Q: A tryptophan on a helix of the target, a bacterial DUF1638 domain-containing protein, faces this nanobody's CDR2 loop.

The target's sequence is: MANTKYLVIACNIMKDEILRFQTNGISFVFLEQSLHRTPQKMKPIIQEEIDRAAEQELDYIILSYGLCSNGILGVKANRHPMVIPKVHDCIALFLGSCNRYMEEQKKEPGTYYLTKGWIEEGKSPLGIYKEYCQRYGQETAEWAIKEELKNYTRIALVDVGTDLSETHREHARENARFLHLRYEEMAGSLAFFEKMLRGWWNEDFIIIKPGQEVTQELFLNF

The starting nanobody is: QWQLVESGGGLVQAGGSLRLSCTASGFTYPIKRMGWYRQTAGNEREWVAFIFSSGAAAYADSVKGRFTISRDNAKNTVYLQMNSLKPEDTAVYYCAARILDTSNREEYWGQGTPVTVSS

Folding the sequences together gives this model.
């Protein structure tokens, strides 16, 4: 129980939340957030880390990625079983459960969620707009981001209790003003991260046996 | 499994025309935006044009008036009609597809189709 050894492979966007539950038995590989933008590069990088870990004495590999990134489809467990959160959208981890995520989506499906990590890694609408300016020029960038987000109704800043500052809140408000959307703050939860890192894997998790691969069918929730 | 299959590249003389196509298949999420980029050796990929599923489109200044992007949503196919081609249009042309979800903006790339415009 206290001697269980895990390797956690996760996006750096959730590093602070994951490290809140670190123990001597857990090692970590944090990968660049930018890999989400190019899923074709993500799969081989994740697979390499899994295969490299086959030389270690581990009980499980925790792959902290959801299906929203197609980069995990076809990733194969090697020697060690893998545990994956059963989520389509990684924001569910910050909301505390799959059920909580589904309730929020039913309430308002056009929600752009932000966390501290989203803001710091430039994954906000303004961060994306800045990237688009570099690629397409300012006029096209503004038009494109507004076209992509035309069905959205609110920006929701999720606070899980990890060092959210007034600077983060002002950036989130600026994103809402930029898109002419409502701004809301909502309480998140570290409960999903706690369950994941403490080995309390319930129906919100998928376990992949050695030699098996991640398939889309594993994420179907009805 | 998802695929992006490009076709229509080749060799053409300056002033000529080519029509590229790219068919997307096997994606589980709706494809919001499809587009074309191009790349010459030793350089970064350069945006050419993109089109949303609504039909709304944008073009890089270097191709405006010469290239037309269009889309058949029923076939998940994007086309790039390239007219009045110049030697500087010589590149490998890549199809890109973007799906949108609440948290991510994933972009998928084809293998590329070479276009050579000879003087």
């Amino acid at each position: 129980m206290a001697n269980t050894k895990y390797l956690v492979i996760a996006c750096n966007i959730m590093k602070d939340e994951i490290l809140r539950f670190q123990t001597n038995g857990i090692s970590f590989v944090f990968l660049e957030q930018s890999l989400h933008r190019t899923p074709q590069k993500m799969k081989p990088i994740i697979q390499e880390e899994i295969d490299r870990a086959a030389e270690q004495e581990l009980d499980y590999i925790i792959l902290s990625y959801g299906l929203c990134s197609n980069g995990i489809l076809g990733v194969k467990a090697n020697r060690h079983p893998m545990v994956i959160p059963k989520v389509h959208d990684c924001i569910a981890l910050f909301l505390g459960s799959c059920n909580r995520y589904m309730e929020e989506q039913k309430k308002e499906p056009g929600t752009y969620y932000l966390t501290k990590g989203w803001i710091e890694e430039g994954k906000s609408p303004l961060g994306i707009y800045k990237e688009y300016c570099q690629r397409y020029g300012q006029e096209t960038a503004e038009w494109a981001i507004k076209e992509e987000l035309k069905n959205y109704t609110r920006i929701a800043l999720v606070d899980v209790g990890t060092d959210l500052s007034e600077t983060h809140r002002e950036h989130a408000r600026e994103n809402a003003r930029f898109l002419h959307l409502r701004y809301e703050e909502m309480a998140g939860s570290l409960a999903f991260f706690e369950k994941m890192l403490r080995g309390w894997w319930n129906e919100d998790f998928i376990i992949i046996k050695p030699g098996q691969e991640v398939t889309q069918e594993l994420f179907l929730n009805f | 499994q998802w695929q992006l299959v490009e076709s229509g590249g080749g060799l053409v003389q300056a002033g000529g025309s080519l029509r590229l196509s790219c068919t997307a298949s096997g994606f589980t999420y709706p494809i919001k935006r499809m587009g074309w980029y191009r790349q010459t050796a030793g350089n970064e990929r350069e945006w050419v044009a993109f089109i949303f599923s609504s039909g709304a489109a944008a073009y890089a200044d270097s191709v405006k008036g010469r290239f037309t992007i269009s889309r058949d949503n029923a076939k998940n196919t994007v086309y790039l009609q390239m007219n009045s081609l110049k030697p500087e249009d010589t590149a490998v042309y890549y199809c890109a597809a973007r799906i949108l979800d609440t948290s991510n903006r994933e972009e998928y790339w084809g293998q590329g189709t070479p276009v050579t415009v000879s003087s």

How are its variants judged?

A: Structures and outcomes alike are computed, not measured, with each replacement's effect inferred from the predicted interface. Every variant is built on the reference, the best nanobody so far, and compared with it.

Q: Binder F50 rests on target Y136, W143 and A144, while binder A58 grazes target T140 and W143. Is F50V with A58W likely to harm binding?

A: Yes, severely, in the prediction. No reliable pose emerges. Valine may leave a hollow or tryptophan may crowd the helix, but the effects cannot be separated.

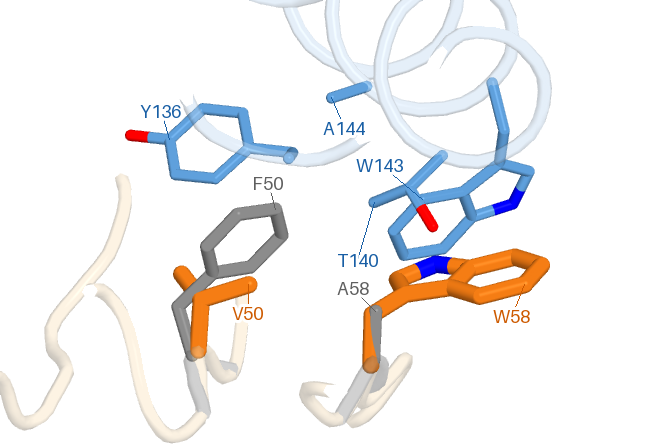
F50V and A58W are laid onto the earlier pose, with old side chains gray, new ones orange, and target Y136, T140, W143 and A144 blue. Throughout, dashed lines are the polar contacts of just the one model drawn; the text follows the consensus of the predictions, so the two can differ.

Q: In CDR3, L100 touches target E148, and E107 forms a salt bridge with target R135 and a backbone hydrogen bond with target R37. Would L100I with E107R be expected to raise or lower binding?

A: Lower it sharply, most likely. Isoleucine touches target E148 and Y152, but arginine loses both of the glutamate's bonds and sits near target R135, suggesting charge repulsion.

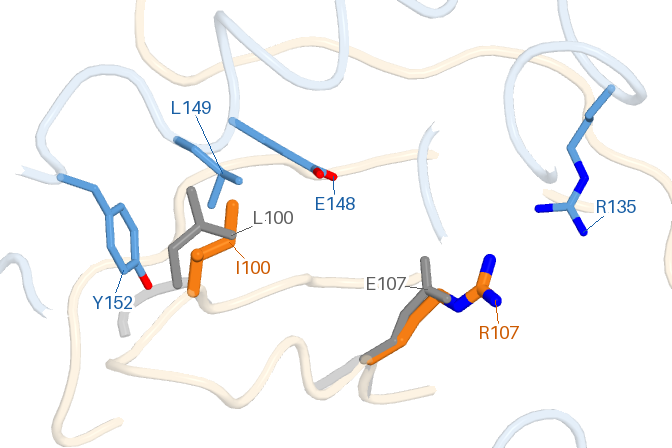
E107R and L100I appear by target R135, E148 and Y152, with the old binder laid onto the new pose.

Q: Y29 in CDR1 hydrogen-bonds to target H88, and F52 in CDR2 covers target W143, A144, E147 and E148. Does Y29L with F52L improve modelled recognition?

A: No, predicted recognition is far worse. Binder L29 makes no lasting contact, and L52 reaches only target W143 and E147. Either lost ring could be responsible.

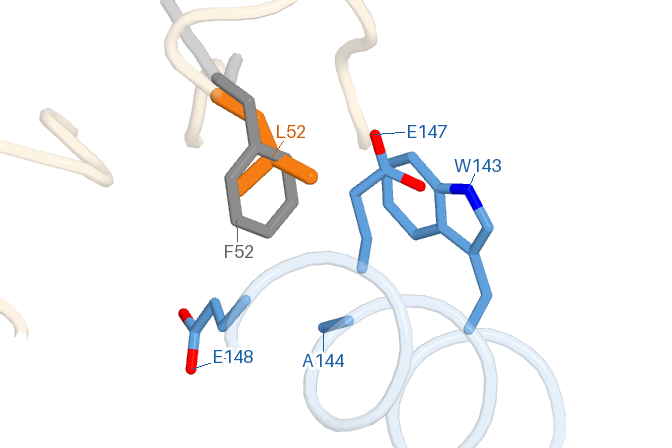
F52L is shown against target W143, A144, E147 and E148.

Q: R33 in CDR1 bonds to target Y136 and E148, close to the target's positive R135. Is a variant combining R33K with F52V expected to bind less well?

A: Yes, it is predicted to. Lysine keeps those bonds, while valine loses target A144 and E148, so reduced packing is a plausible cause.

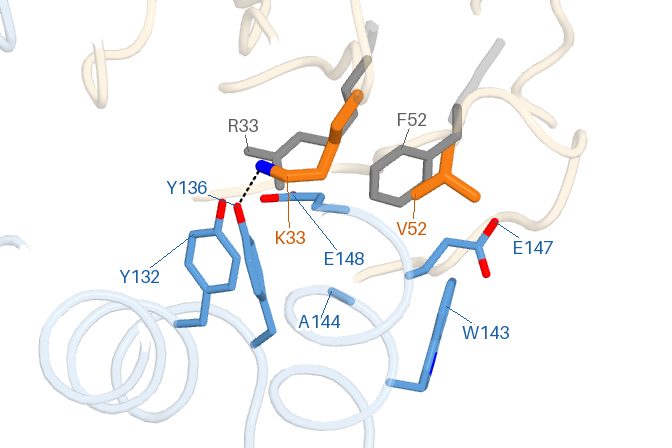
R33K and F52V are shown with target Y136, W143, E147 and E148.

Q: S54 in CDR2 hydrogen-bonds to target E147, and N104 in CDR3 skims target H36, C68, S69 and K123. Is S54V with N104G likely to be harmful?

A: Yes, likely very harmful. Valine only brushes target K150, and glycine has no stable contact. The missing hydroxyl or a floppier CDR3 could explain it.

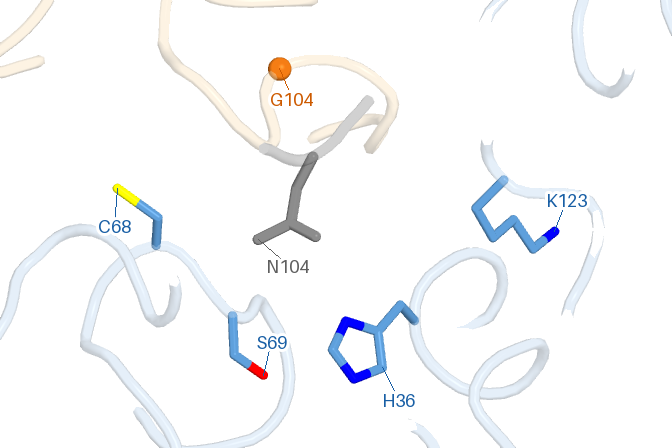
N104G is shown near target H36, C68, S69 and K123.

Q: Would F52N alone, removing the ring beside target W143, be expected to raise or lower binding?

A: Lower it greatly, by prediction, leaving no dependable pose. A small polar amide probably cannot replace the broad surface that phenylalanine lays on this helix.

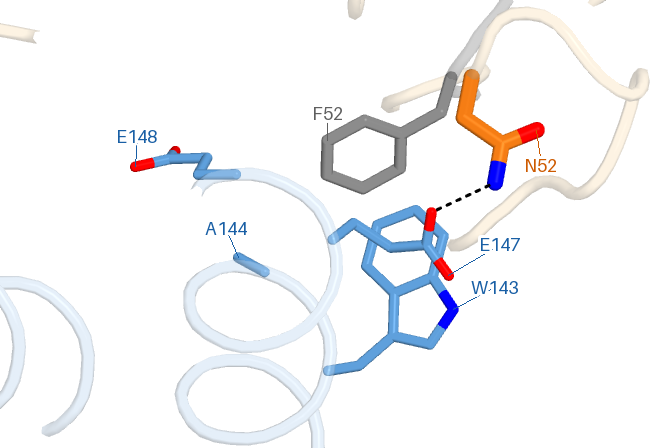
F52N is shown with target W143, A144, E147 and E148.

Q: Does R33K, beside target Y136 and E148, improve predicted recognition when paired with N104I, where asparagine only skims the surface around target C68?

A: Yes, modelled recognition improves, and this becomes the reference. Lysine keeps the salt bridge to target E148, bonds to target Y132 and Y136, and is clear of target R135. Isoleucine settles against target C68. Less repulsion and better nonpolar contact may both contribute.

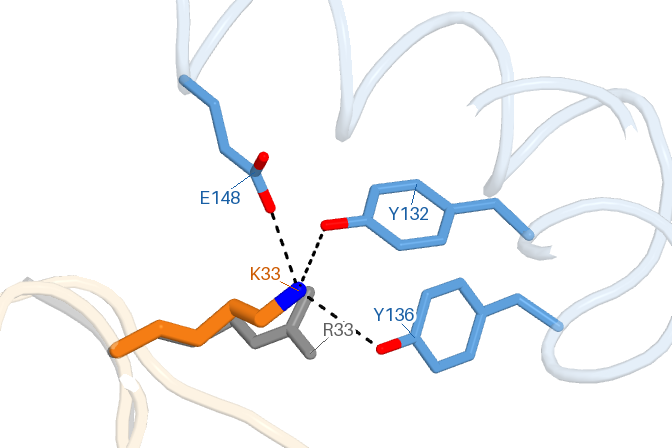
R33K is shown among target Y132, Y136 and E148.

Q: K32 in CDR1 lies against target E148 and hydrogen-bonds to its backbone. Is the K32Y variant predicted to bind less well?

A: Yes, its computed binding is weaker. Tyrosine keeps the packing but not the bond, and a positive charge probably suits this acidic spot better.

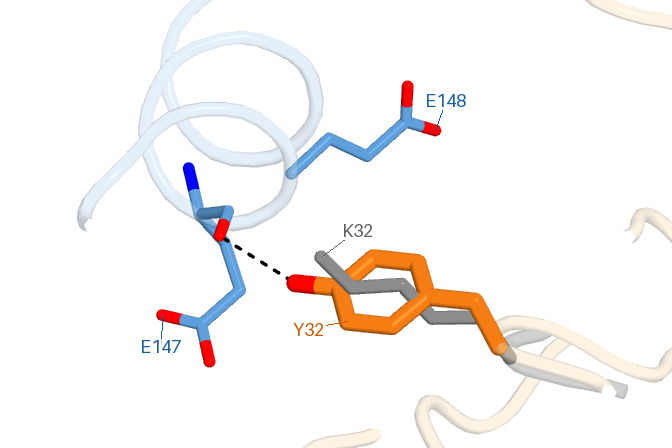
K32Y is shown beside target E147 and E148.

Q: Binder F52 now covers target W143, E147 and E148, while S103 in CDR3 lightly touches target D89, I91, Y113, W118 and K123. Is F52H with S103D likely to hurt?

A: Yes, a large loss is predicted, with no trustworthy pose. Histidine may be too polar, or aspartate may be repelled by target D89.

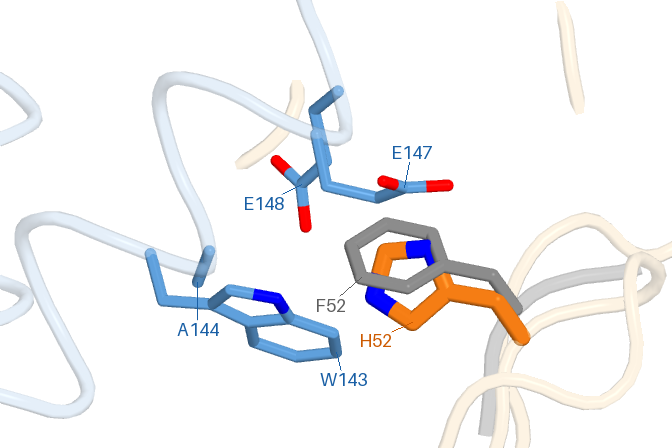
F52H is shown against target W143, A144, E147 and E148.

Q: D101 in CDR3 just reaches target Y152. Would D101Y be expected to raise or lower binding?

A: Raise it, most likely, and it joins the reference. The tyrosine only grazes target D89, Y101, Q105 and Y152, which explains little. Shedding a negative charge near target D89 might help.

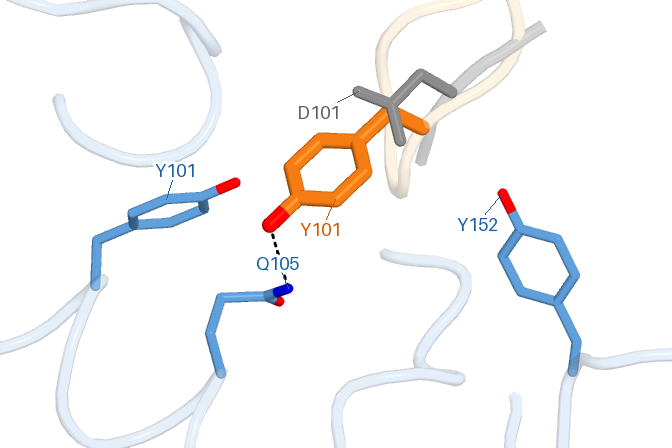
D101Y is shown near the target's Y101, Q105 and Y152.

Q: Binder S103 now sits against target I91 and W118, its backbone bonded to target D89. E106 in CDR3 touches target P39 and S69, bonding to the latter's backbone. Does S103W with E106V improve modelled recognition?

A: No, predicted recognition falls steeply. Tryptophan engages target D89, Y112 and W118, but valine keeps only target P39, and binder L100 loses its packing. Bulk may displace the loop, or the bond to target S69 may be missed.

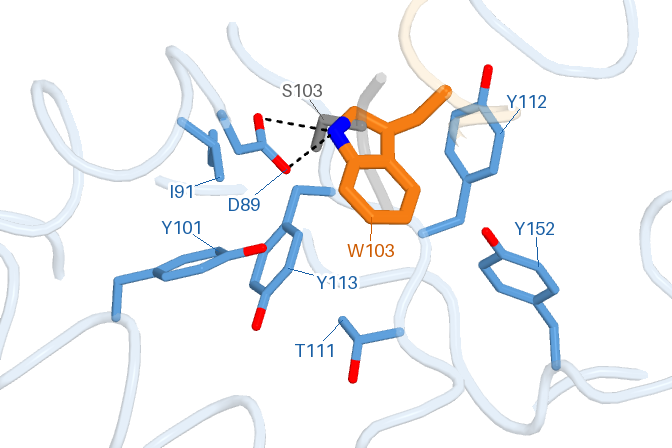
S103W is shown among target D89, I91, Y112 and Y113.

Q: Is a variant with only E107R, replacing the salt-bridge partner of target R135, predicted to bind less well?

A: Yes, weaker binding is expected. The backbone bond to target R37 survives, which points to the reversed charge beside target R135 as the cause.

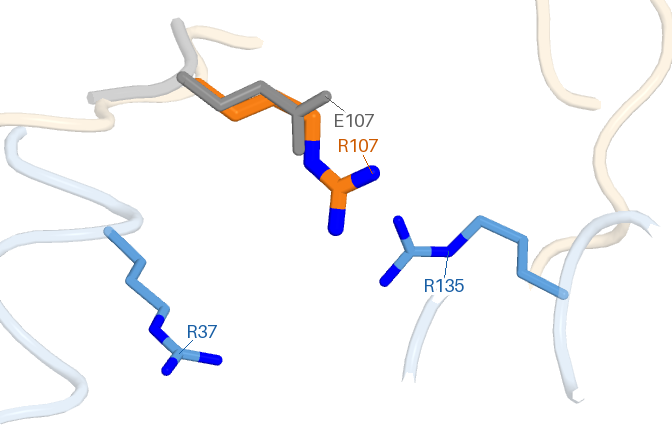
E107R is shown with target R37 and R135.

Q: R98 in CDR3 now lies near target R135, and the binder's Y101 makes only glancing contacts around target D89 and Y152. Is R98L with Y101R likely to be harmful?

A: No, likely beneficial, and both enter the reference. Leucine rests against target E148, while arginine brushes target H88, D89, Y101 and Y152. Binder S103 also gains contacts with target Y112, Y113 and W118. Relief of repulsion is plausible, though neither replacement is tested alone.

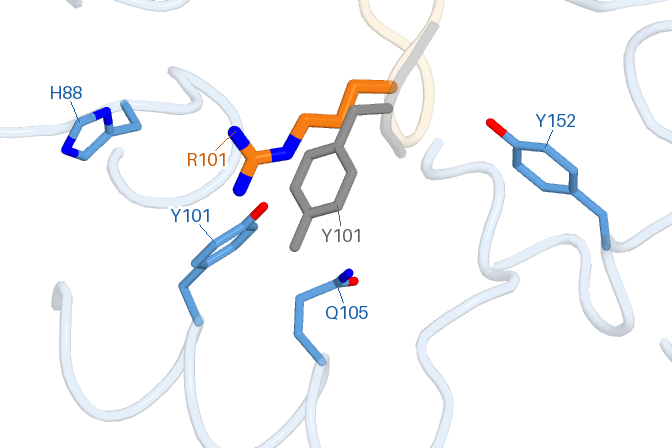
Y101R is shown near the target's H88, Y101, Q105 and Y152.

Q: Binder F50 covers target Y136, T140, W143 and A144. R105 in CDR3 touches target I128, hydrogen-bonds to target Y132 and pairs with target E148. Would F50K with R105Y be expected to raise or lower binding?

A: Lower it drastically, most likely. No convincing pose is found, perhaps because lysine brings charge into a largely nonpolar patch while tyrosine forfeits a salt bridge.

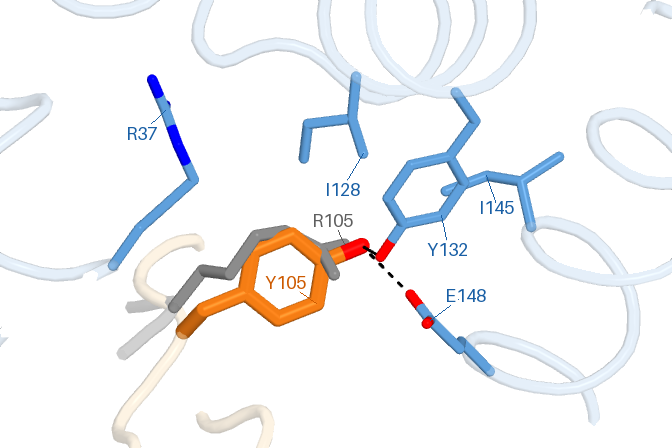
R105Y is shown with target I128, Y132 and E148.

Q: Binder K32 and E106 bond to the backbones of target E148 and S69, respectively. Does K32Y with E106Y improve predicted recognition?

A: No, modelled recognition worsens. Binder Y106 spreads over target H36, P39, C68 and S69, but both bonds disappear. K32Y is already unfavorable alone, so the part played by E106Y is unclear.

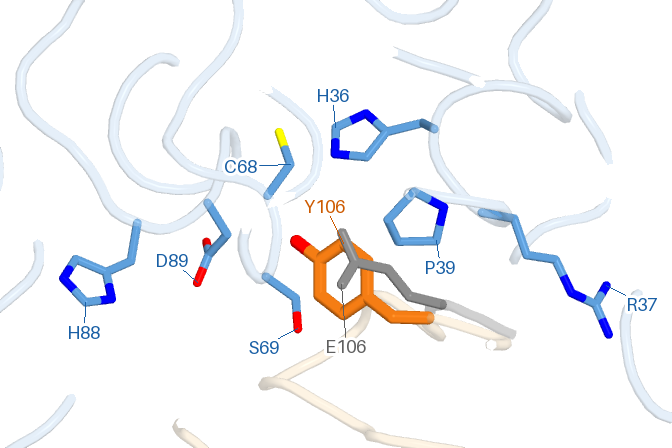
E106Y is shown by target H36, P39, C68 and S69.

Q: T28 in CDR1 hydrogen-bonds to target Q216, and A57 in CDR2 grazes target W143. Is the variant with T28Y and A57V expected to bind less well?

A: No, it is predicted to bind about as well, and the reference stays. Tyrosine trades the bond for packing against target Q216, and valine still hardly meets target W143. Both positions seem peripheral.

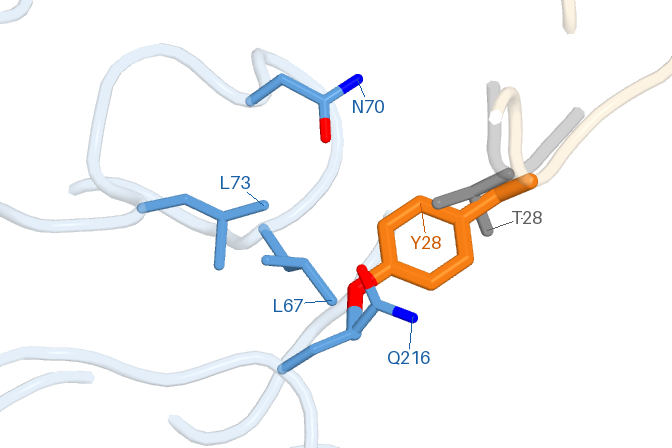
T28Y is shown near target N70, L73 and Q216.

Q: Binder S103 nestles among target Y112, Y113 and W118, hydrogen-bonding to the latter two, and binder R105 still meets target I128, Y132 and E148. Is S103Y with R105W likely to harm binding?

A: Yes, likely so. Tyrosine touches target D89, I91, Y112 and W118, while tryptophan packs widely, including on target I128, I145 and L149, and bonds to target Y132 and E148. The added surface may not repay the lost salt bridge and serine bonds.

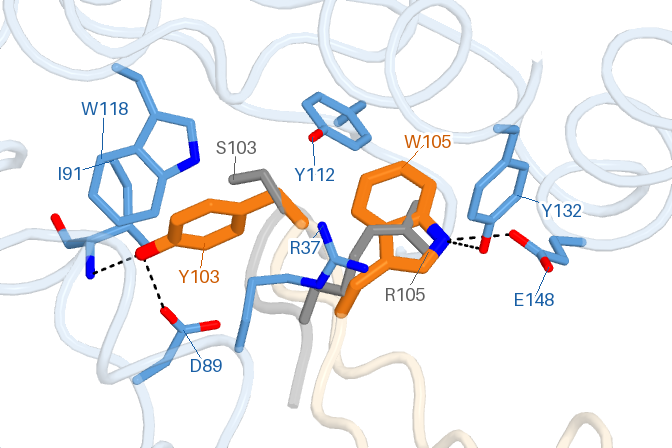
R105W and S103Y are shown among target D89, Y112, W118, Y132 and E148.

Q: Which design ranks highest overall?

A: The one carrying R33K, R98L, D101R (by way of tyrosine) and N104I. It has a confidently modelled interface and is predicted to bind far better than the start.

Its sequence is: QWQLVESGGGLVQAGGSLRLSCTASGFTYPIKKMGWYRQTAGNEREWVAFIFSSGAAAYADSVKGRFTISRDNAKNTVYLQMNSLKPEDTAVYYCAALILRTSIREEYWGQGTPVTVSS

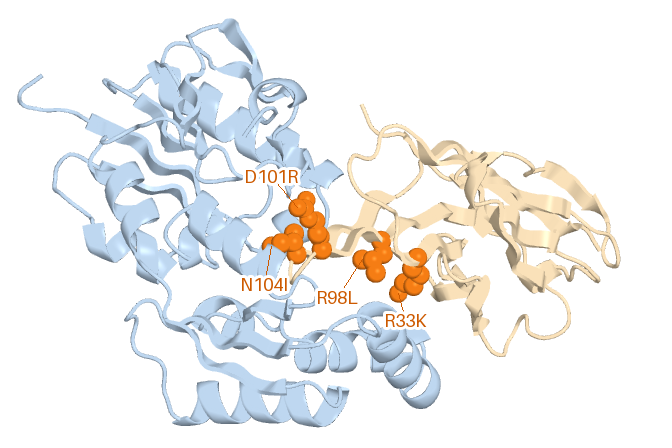
The whole final complex shows the target in pale blue and the binder in pale orange, with side chains that differ from the start as orange spheres.

Q: What does this target want from a binder?

A: The predictions favor phenylalanines at binder positions 50 and 52, against the helix bearing target W143, with the clearest evidence at 52. They also favor matched charges: binder K32, K33 and R105 around target E148, and binder E107 opposite target R135. In CDR3, nonpolar L98 and I104, a small hydrogen-bonding S103 and a glutamate at 106 appear suitable, though that evidence comes from paired replacements.

They argue against extra positive charge beside target R135, smaller or more polar side chains on the W143 helix, and bulky rings that displace hydrogen bonds in the heart of the interface.